Editing a minibinder against a MalT-like TPR protein

The target is a MalT-like TPR region domain-containing protein from a Verrucomicrobiota bacterium, and the sequence used may be just one domain of it. Its site is a mostly helical surface where aromatic and aliphatic side chains lie among charged ones.

Target sequence: MSLDAEGIPWIEQGTINVRATGAILALTYYLGLKAEALHMAGRTSEALEAIKVAEALAERSEERWWCAELGRLRAVFLAALGAEETQIEDSFCEAISTAREQKSVSLEKRAEETYAEYRRKKTDRSGGRGFRLPL

Starting binder, 88 residues: SEEEKLKELNKEASEKFGKFAEEALEKGMSKEEIYEKGDKLFEEAKEKYGDNEFVDYFSIANILRVARRAGLSEEDLKEMAEKFFEKK

Co-folded model of the target and the binder:
Amino acid sequence: MSLDAEGIPWIEQGTINVRATGAILALTYYLGLKAEALHMAGRTSEALEAIKVAEALAERSEERWWCAELGRLRAVFLAALGAEETQIEDSFCEAISTAREQKSVSLEKRAEETYAEYRRKKTDRSGGRGFRLPL
Amino acid sequence: SEEEKLKELNKEASEKFGKFAEEALEKGMSKEEIYEKGDKLFEEAKEKYGDNEFVDYFSIANILRVARRAGLSEEDLKEMAEKFFEKK
């Protein structure tokens, strides 16, 4: 069944009301998209908050289909904010592991490609300042 | 299932916006032209699926992915994102 014009009515309440029923899968996908848009607008701390909400929701609901991508985005945002290397690496490894467990070839490839770029760029880094990774 | 619907939506978006990005590169579209076409697609999505935050961020994120693939600078991407945020 395709989504209709009201296919995601809970979304108008979703970011305010995390208890919205029936569409938890769509909510985690939505929060990832919101985080990307926020980060592109330079609002990376807010983007990371959106990812944390999505991850908490996925954990509570056990709906983990998008979690590999959320982990990749978390790593991207942590790098931009200048987080500790181990924190960034843990997020990438978690994303890759999740994609492999779910046999999601496309999400695994995305996470591995971003992680490879991270490793390349961290050797050019001249301090503890954040740096940007491709989305 | 909802998961299958979302996976299909994501795949269709990747294909649609991938073609947009290829067109933008092939034609050398300016940031203004990319914004204008992107805004048109955004308004069409609102008419078809409703005016809600899912449609907003689905549209905004995919349009910005096109702009990045088309080679817009980080500053141009930030300005474009800010414009979409003010509009929604």
């Amino acid at each position: 069944m395709s989504l209709d014009a009201e296919g995601i009515p809970w979304i108008e309440q979703g970011t305010i009301n995390v208890r919205a029923t029936g569409a938890i899968l769509a909510l985690t996908y939505y929060l990832g998209l919101k985080a990307e848009a926020l980060h592109m607008a330079g609002r990376t701390s807010e983007a990371l908050e959106a990812i944390k909400v999505a991850e908490a929701l996925a954990e509570r609901s056990e709906e983990r289909w998008w979690c590999a991508e959320l982990g990749r985005l978390r790593a991207v945002f942590l790098a931009a904010l200048g987080a500790e290397e181990t924190q960034i690496e843990d997020s990438f490894c978690e994303a890759i592991s999740t994609a492999r467990e779910q046999k999601s070839v496309s999400l695994e490839k995305r996470a591995e490609e971003t992680y490879a770029e991270y490793r390349r760029k961290k050797t050019d880094r001249s301090g503890g300042r954040g740096f940007r990774l491709p989305l | 299932s909802e998961e299958e619907k979302l996976k299909e939506l994501n795949k269709e978006a990747s294909e649609k916006f991938g073609k947009f990005a290829e067109e933008a590169l092939e034609k050398g579209m300016s940031k203004e032209e990319i914004y204008e076409k992107g805004d048109k697609l955004f308004e069409e999505a609102k008419e078809k699926y409703g005016d809600n935050e899912f449609v907003d961020y689905f549209s905004i994120a995919n349009i910005l992915r096109v702009a990045r693939r088309a080679g817009l600078s980080e500053e141009d991407l930030k300005e474009m994102a800010e414009k979409f945020f003010e509009k929604k």

At the start, the binder's first helix lies against target Ala26, Tyr29 and Trp65, its third crosses target Tyr30 and Leu33, and its fourth covers target Met40 and Ala41. All structures and outcomes here are computed predictions, untested by experiment. Each mutant is made from, and compared with, the best design so far, called the working design.

1. The first mutant has phenylalanine in place of Leu6, aspartate in place of Asn10, phenylalanine in place of Tyr57 and proline in place of Leu64. Leu6 touches target Leu25, Ala26 and Trp65, Asn10 hydrogen-bonds to target Tyr29, Tyr57 lies across target Tyr30 and Leu33, and Leu64 meets target Met40. The predicted loss is large, and the binder cannot be placed reliably. Proline may disrupt the third helix, though any of the edits could contribute.

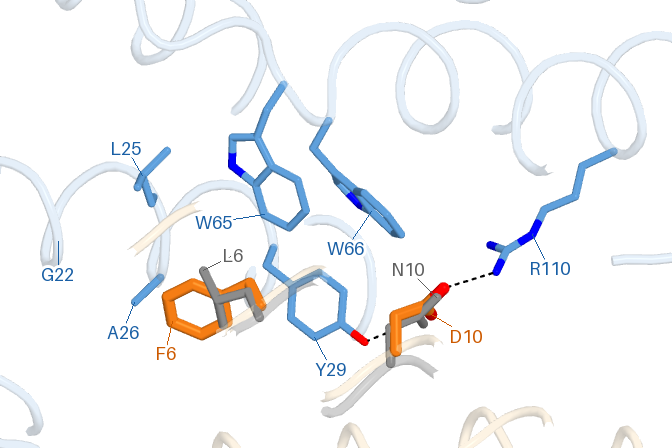
Phenylalanine in place of Leu6 and aspartate in place of Asn10 near target Ala26, Tyr29 and Trp65, with old side chains gray, new ones orange and target residues blue. Each close-up shows one of several predicted models, with close polar atoms joined by dashes; the text follows the consensus of the predictions, so the two can differ.

2. Methionine goes in place of Glu3 and tyrosine in place of Leu6, both of which rest on target Trp65. This mutant underperforms badly in silico. The binder shifts, setting Met3 on target Gly22 and Tyr6 on target Ala26, while Asn10 stops packing against target Tyr29. A ring may fit poorly where leucine sits.

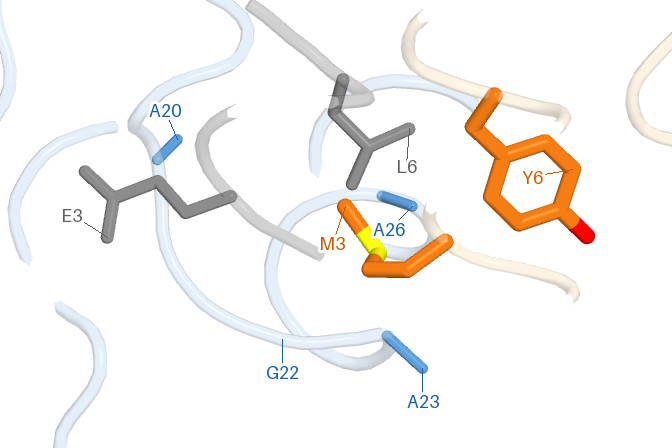
Methionine in place of Glu3 and tyrosine in place of Leu6, overlaid near target Gly22 and Ala26.

3. This mutant has phenylalanine in place of both Leu6 and Ala81, arginine in place of Asn52 and leucine in place of Phe54. Leu6 touches target Ala26, Ala81 target Met40 and Ala41, loop residue Asn52 target Glu12, and Phe54 target Ile8, Ile11, Tyr29 and Tyr30. A large predicted loss follows. The binder sits differently, with Phe6 on target Tyr29, Leu54 on target Tyr30, Phe81 reaching target Arg43, and Arg52 lacking a steady partner. The added rings may force the rearrangement.

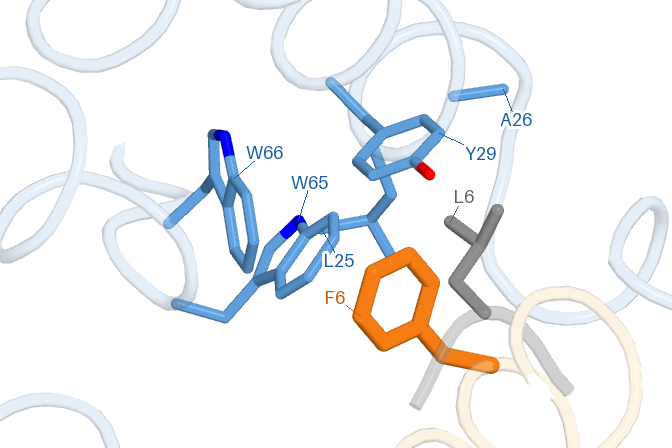
Phenylalanine in place of Leu6, with target Ala26, Tyr29 and Trp65.

4. Isoleucine goes in place of Leu9, which touches target Leu3, and threonine in place of Arg65, which forms a salt bridge with target Glu36 near the like-charged target Arg110. The mutant heavily underperforms in silico, with no dependable placement. Threonine cannot supply the salt bridge, which may outweigh any relief from repulsion.

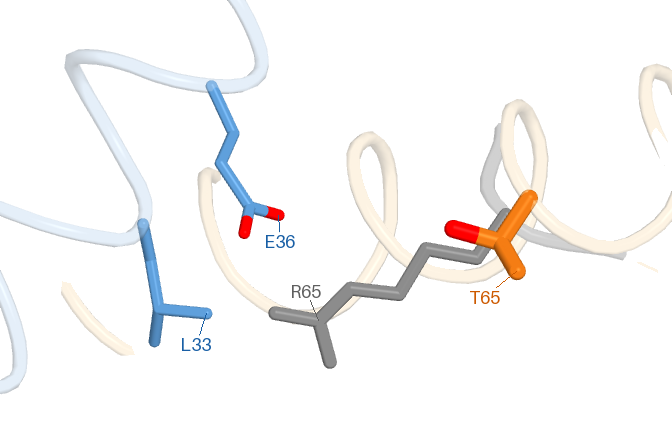
Threonine in place of Arg65, overlaid near target Leu33 and Glu36.

5. Here methionine stands in place of both Ser14 and Phe54, leucine in place of Asp39 and glutamine in place of Lys78. Ser14 and Asp39 have no lasting target contact, Phe54 fills the patch around target Ile11 and Tyr30, and Lys78 touches target Ala41. The result is a predicted gain, and this becomes the working design. In a new orientation, Met14 meets target Gln13 and Asn17, Met54 target Tyr30 and Gln78 target Met40, while Leu39 stays off the target. The longer reach at position 14 may help, but no edit is tested alone.

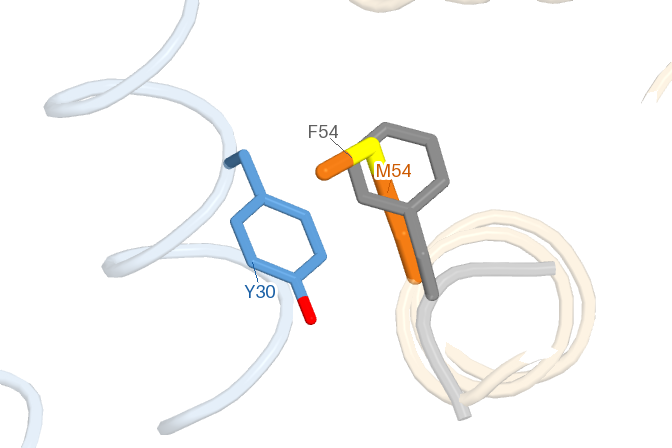
Methionine in place of Phe54, overlaid beside target Tyr30.

6. Glutamate goes in place of both Tyr57, now against target Tyr30, Lys34 and Leu38, and Asn62, against target Trp10. The predicted loss is large, and no trustworthy complex emerges. Carboxylates are costly to remove from water, so they probably suit these largely nonpolar contacts poorly.

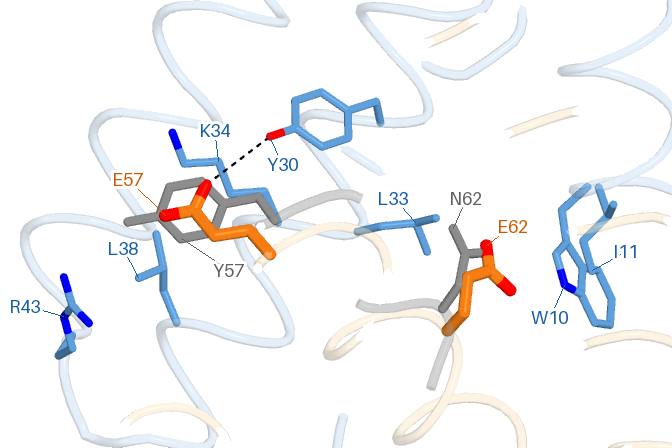
Glutamate in place of Tyr57 and Asn62, with target Trp10, Tyr30, Lys34 and Leu38.

7. The edits are tryptophan in place of Leu77, which touches target Met40, and isoleucine in place of Phe85, which covers target Ala37 and Ala41. The mutant comes out about level in silico and is not kept. Trp77 adds target Arg132, and Ile85 meets target Ala37 and Leu38. As the binder shifts, Glu53 gains a hydrogen bond to target Tyr30 but Leu6 leaves target Leu27, so the changes may cancel.

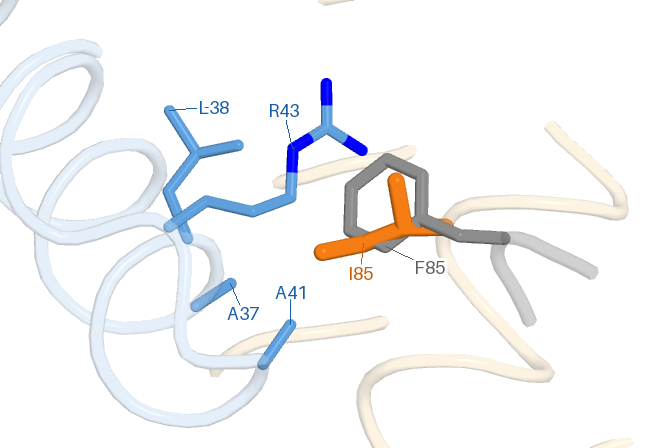
Isoleucine in place of Phe85, with target Ala37, Leu38 and Ala41.

8. This mutant carries methionine in place of Lys7, threonine in place of Met54, lysine in place of Gln78 and valine in place of Phe85. Lys7 hydrogen-bonds to the backbone of target Thr21, and the others touch target Tyr30, Met40 and Ala37, respectively. It underperforms by a wide margin in silico. Met7 lies on target Gly22 and Ala23, and Thr54 and Lys78 keep the old partners, but Val85 only grazes the target and Tyr57 loses target Tyr30. Shorter side chains at 54 and 85 may loosen the packing.

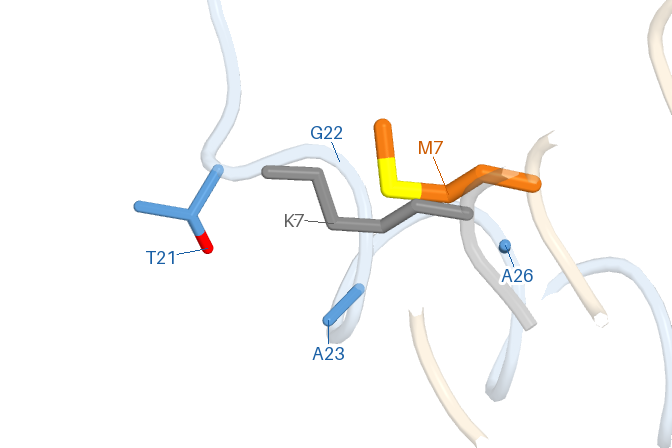
Methionine in place of Lys7, with target Thr21, Gly22 and Ala23.

9. Tryptophan goes in place of Glu3, leucine in place of Phe17, arginine in place of Glu74 and serine in place of Glu75. Glu3 touches target Ala23, Phe17 touches target Trp10, Glu74 pairs with target Arg132, and Glu75 has no regular partner. The outcome is a predicted loss. The binder reorients, with Trp3, Leu17 and Ser75 making no stable contact. Arg74 lies against target Arg132, probably turning attraction into repulsion.

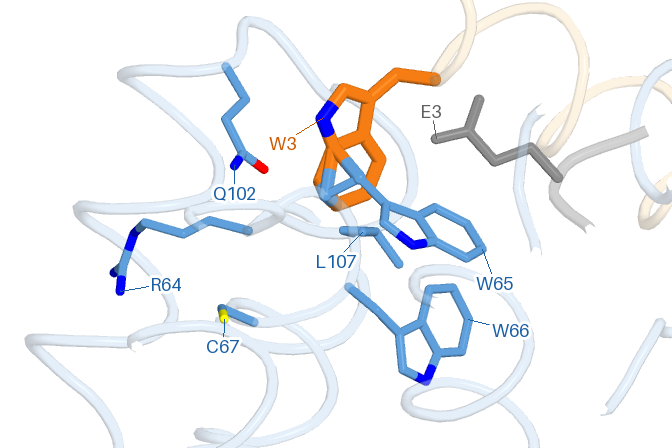
Tryptophan in place of Glu3, overlaid with target Arg64, Trp65 and Trp66 in view.

10. Methionine goes in place of Lys7, which contacts target Thr21 and Gly22, and isoleucine in place of Asn10, which now only brushes target Gln13, Ala26 and Tyr29. The mutant outperforms the working design in silico and replaces it. After a shift, Met7 lies on target Trp10 and Gly22, Ile10 on target Ile11, Ala26 and Tyr29, and Met14 reaches target Ile8. Nonpolar side chains seem to suit this patch. Met7 also appears in mutant 8, so it does not guarantee a gain.

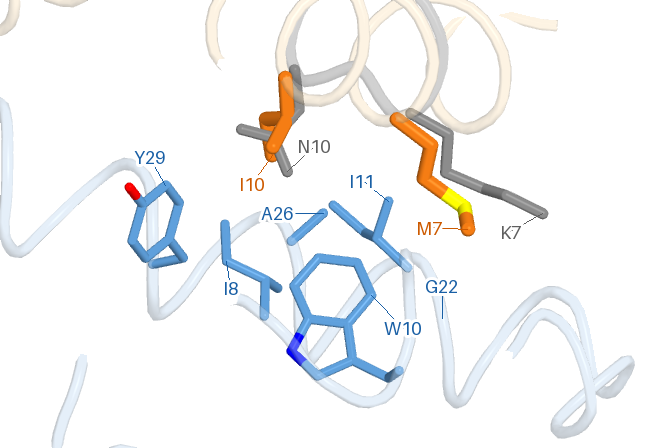
Methionine in place of Lys7 and isoleucine in place of Asn10, overlaid near target Trp10, Ala26 and Tyr29.

11. Next come threonine in place of Ser59, which has no steady target partner, and methionine in place of Phe85, over target Ala37 and Ala41. The prediction is essentially unchanged, and the working design stays. Thr59 remains off the target, while Met85 keeps the old contacts and adds target Leu38. Methionine seems an adequate substitute for the ring, although the first helix loses touch with target Ile8 and Ile11.

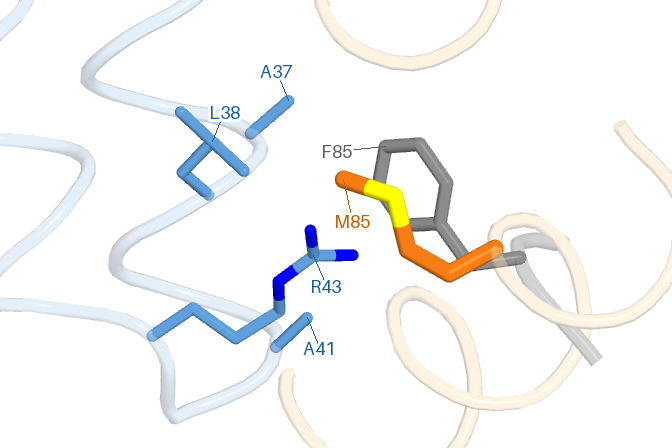
Methionine in place of Phe85, with target Ala37, Leu38 and Ala41.

12. This mutant has proline in place of Glu4, arginine in place of Met7, lysine in place of Ala61 and methionine in place of Leu77. Glu4 skims target Arg19, and the others touch target Trp10, Leu33 and Met40, respectively. A large predicted loss results. Lys61 gains a salt bridge to target Glu36 and Met77 keeps target Met40, but Pro4 and Arg7 find no lasting partners. A disturbed first helix plausibly outweighs the new charge pair.

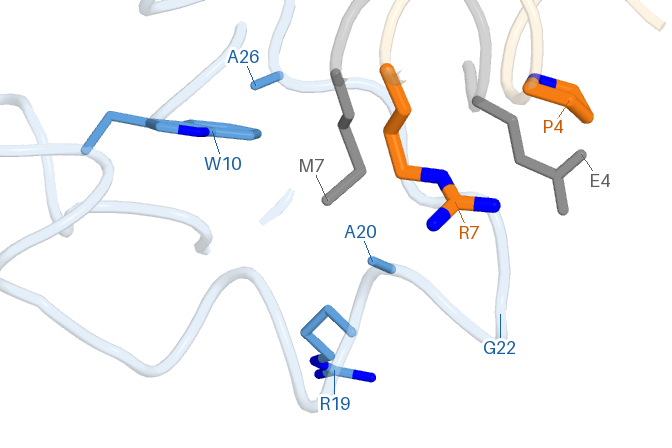
Arginine in place of Met7 and proline in place of Glu4, with target Trp10, Arg19 and Gly22.

13. Lysine goes in place of Met7, valine in place of Gly18, proline in place of Glu53 and methionine in place of Arg65. Met7 rests on target Trp10, and Gly18 grazes target Met1. Salt bridges join Glu53 to target Lys34, and Arg65 to target Asp4 and Glu36. In silico the mutant underperforms severely, leaving its position uncertain. Removing those bridges is one likely cause among several.

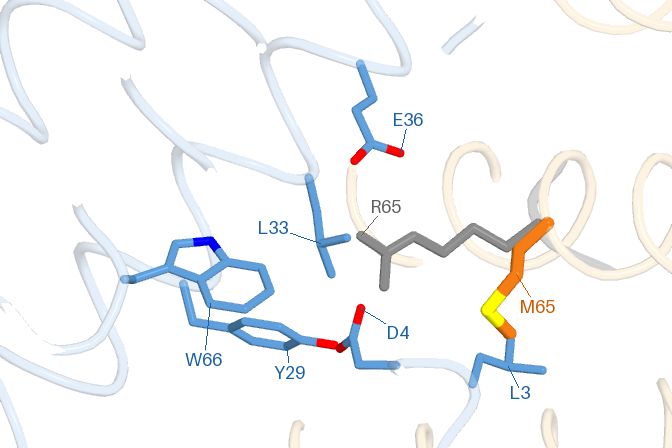
Methionine in place of Arg65, overlaid near target Asp4, Leu33 and Glu36.

14. The edits are serine in place of Met54, on target Tyr30, and lysine in place of Glu82, on target Ala41. They bring a predicted loss. Both new residues keep those partners, but Ile10 and Lys11 lose target Ile11, and Arg65 loses target Leu3. Serine may cover the tyrosine less well, though the local contacts do not explain the result.

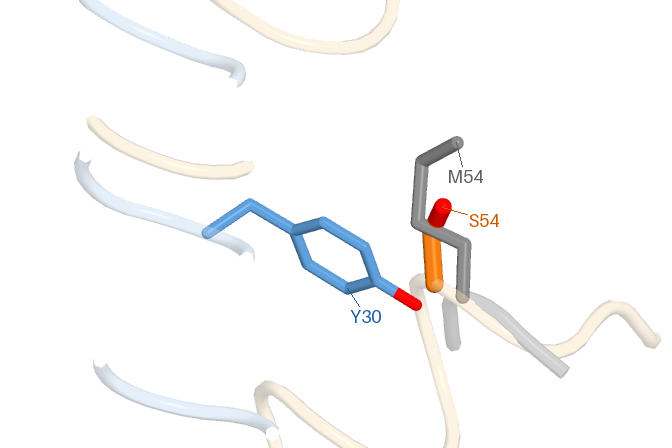
Serine in place of Met54, beside target Tyr30.

15. Here alanine stands in place of Ile60, histidine in place of Glu74, leucine in place of Ala81 and isoleucine in place of Phe85. Ile60 brushes target Ala37 and Glu74 target Met40, while Ala81 and Phe85 both press on target Ala41. The predicted loss is large, with no reliable arrangement to inspect. Since Ile85 is tolerated in mutant 7, and mutant 3 also enlarges Ala81, crowding at 81 is a reasonable suspect.

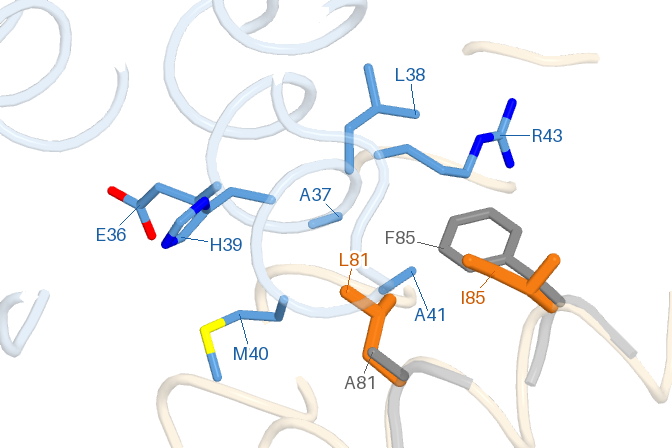
Isoleucine in place of Phe85 and leucine in place of Ala81, overlaid near target Ala37, Met40 and Ala41.

16. Lysine goes in place of Glu3, which touches target Ala23, and isoleucine in place of Glu53, the partner of target Lys34. The mutant greatly underperforms in silico and cannot be positioned with confidence. As in mutant 13, the salt bridge at 53 is removed, and a more positive binder may also sit poorly near target Arg19 and Lys34.

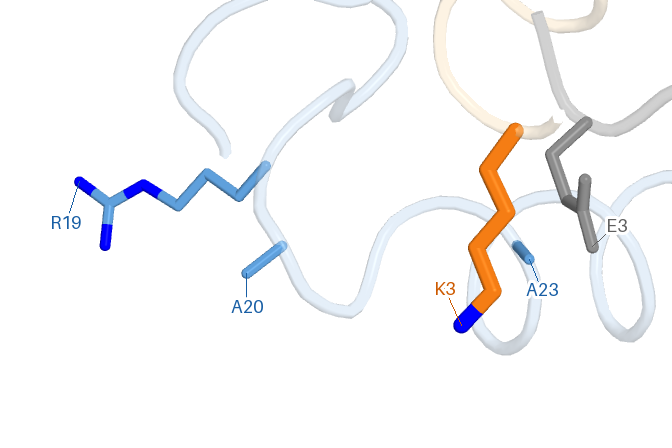
Lysine in place of Glu3, with target Arg19 and Ala23.

17. This mutant has valine in place of Phe58, on target Leu33, and isoleucine in place of Leu77, on target Met40. It yields a predicted gain and becomes the working design. Val58 meets target Tyr30, as Leu6 now does, and Ile77 keeps target Met40, although some contacts lapse, including Ile10 with target Ile11. The smaller valine may let the helices settle around the tyrosine, but its effect cannot be separated from that of Ile77.

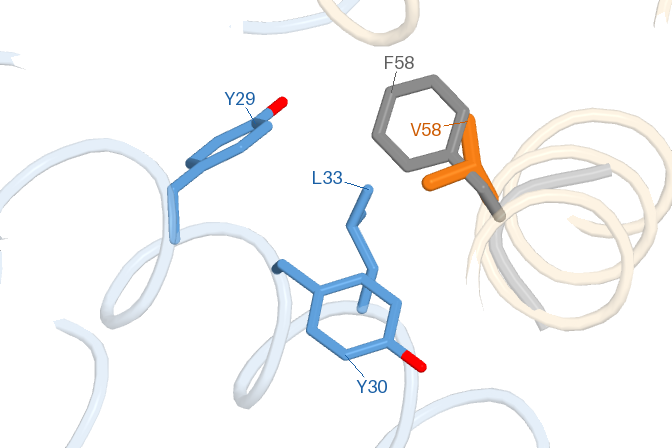
Valine in place of Phe58, with target Tyr29, Tyr30 and Leu33.

18. Leucine goes in place of Val58, against target Tyr30, and phenylalanine in place of Arg68, which skims target Met40 and Leu135. The mutant underperforms in silico. Leu58 keeps target Tyr30 and Phe68 finds target Met1, but Glu4 loses its salt bridge to target Arg19. A preference for a compact residue at 58 would fit both this result and the previous one, though Phe68 could be responsible.

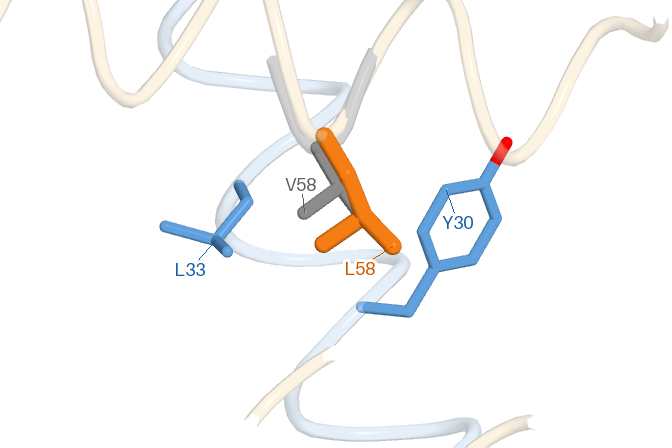
Leucine in place of Val58, with target Tyr30 and Leu33.

19. Arginine goes in place of Glu3, on target Ala23, and phenylalanine in place of Ala61, on target Leu33. The result is a predicted loss. Both contacts persist and Phe61 adds target Glu36, but the binder shifts, breaking Glu4's salt bridge to target Arg19 and Arg65's hydrogen bond to target Tyr29. As with lysine in mutant 12, extra bulk at 61 may disturb a close fit.

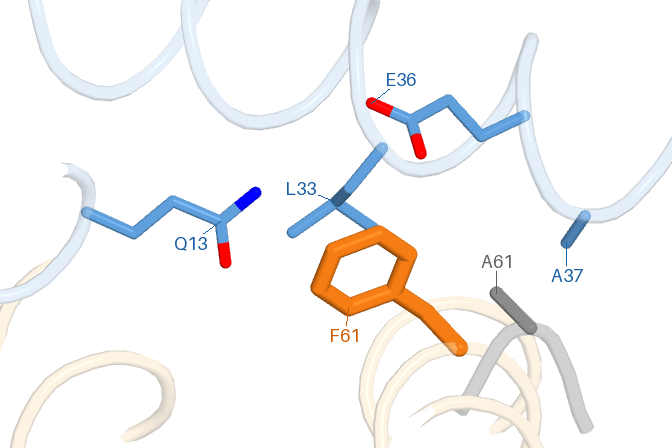
Phenylalanine in place of Ala61, with target Leu33 and Glu36.

The best design overall is mutant 17: SEEEKLMELIKEAMEKFGKFAEEALEKGMSKEEIYEKGLKLFEEAKEKYGDNEMVDYVSIANILRVARRAGLSEEDIQEMAEKFFEKK

It carries Met14, Leu39, Met54 and Gln78 from mutant 5, Met7 and Ile10 from mutant 10, and its own Val58 and Ile77. It far outperforms the starting binder in silico, and its interface is predicted with confidence.

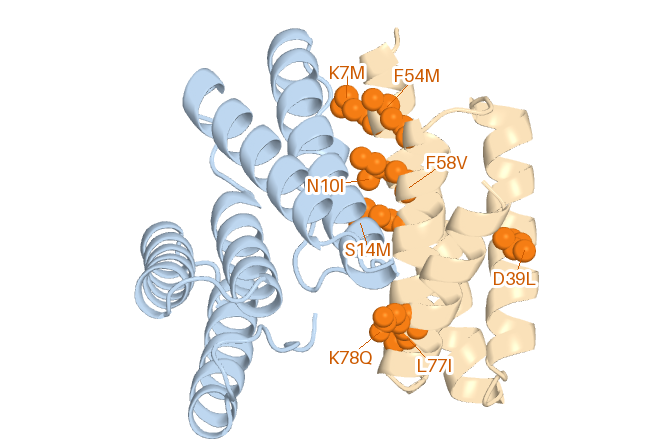
The whole final complex, with the target pale blue, the binder pale orange and side chains that differ from the start as orange spheres.

Because every mutant combines edits, the preferences at single positions are inferences. On the binder's first helix, the predictions favor a nonpolar, nonaromatic face: Leu6 on target Ala26, Leu27 and Tyr30, Met7 and Ile10 around target Trp10, and Met14 on target Ile8. On the third helix, they favor Met54, Tyr57 and a compact Val58 around target Tyr30, with a small Ala61 over target Leu33. Binder Leu64, Ile77, Gln78 and a small Ala81 surround target Met40, and a sizable nonpolar residue at 85, phenylalanine or methionine, covers target Ala37 and Ala41.

Around this packing, the predictions favor matched charges: Glu4 with target Arg19, Glu53 with target Lys34, and Arg65 with target Asp4 and Glu36. They disfavor binders with proline in the contact helices, rings at 6, bulk at 61 or 81, short polar residues at 54, charge at 7 or 57, or no salt bridge at 53 or 65.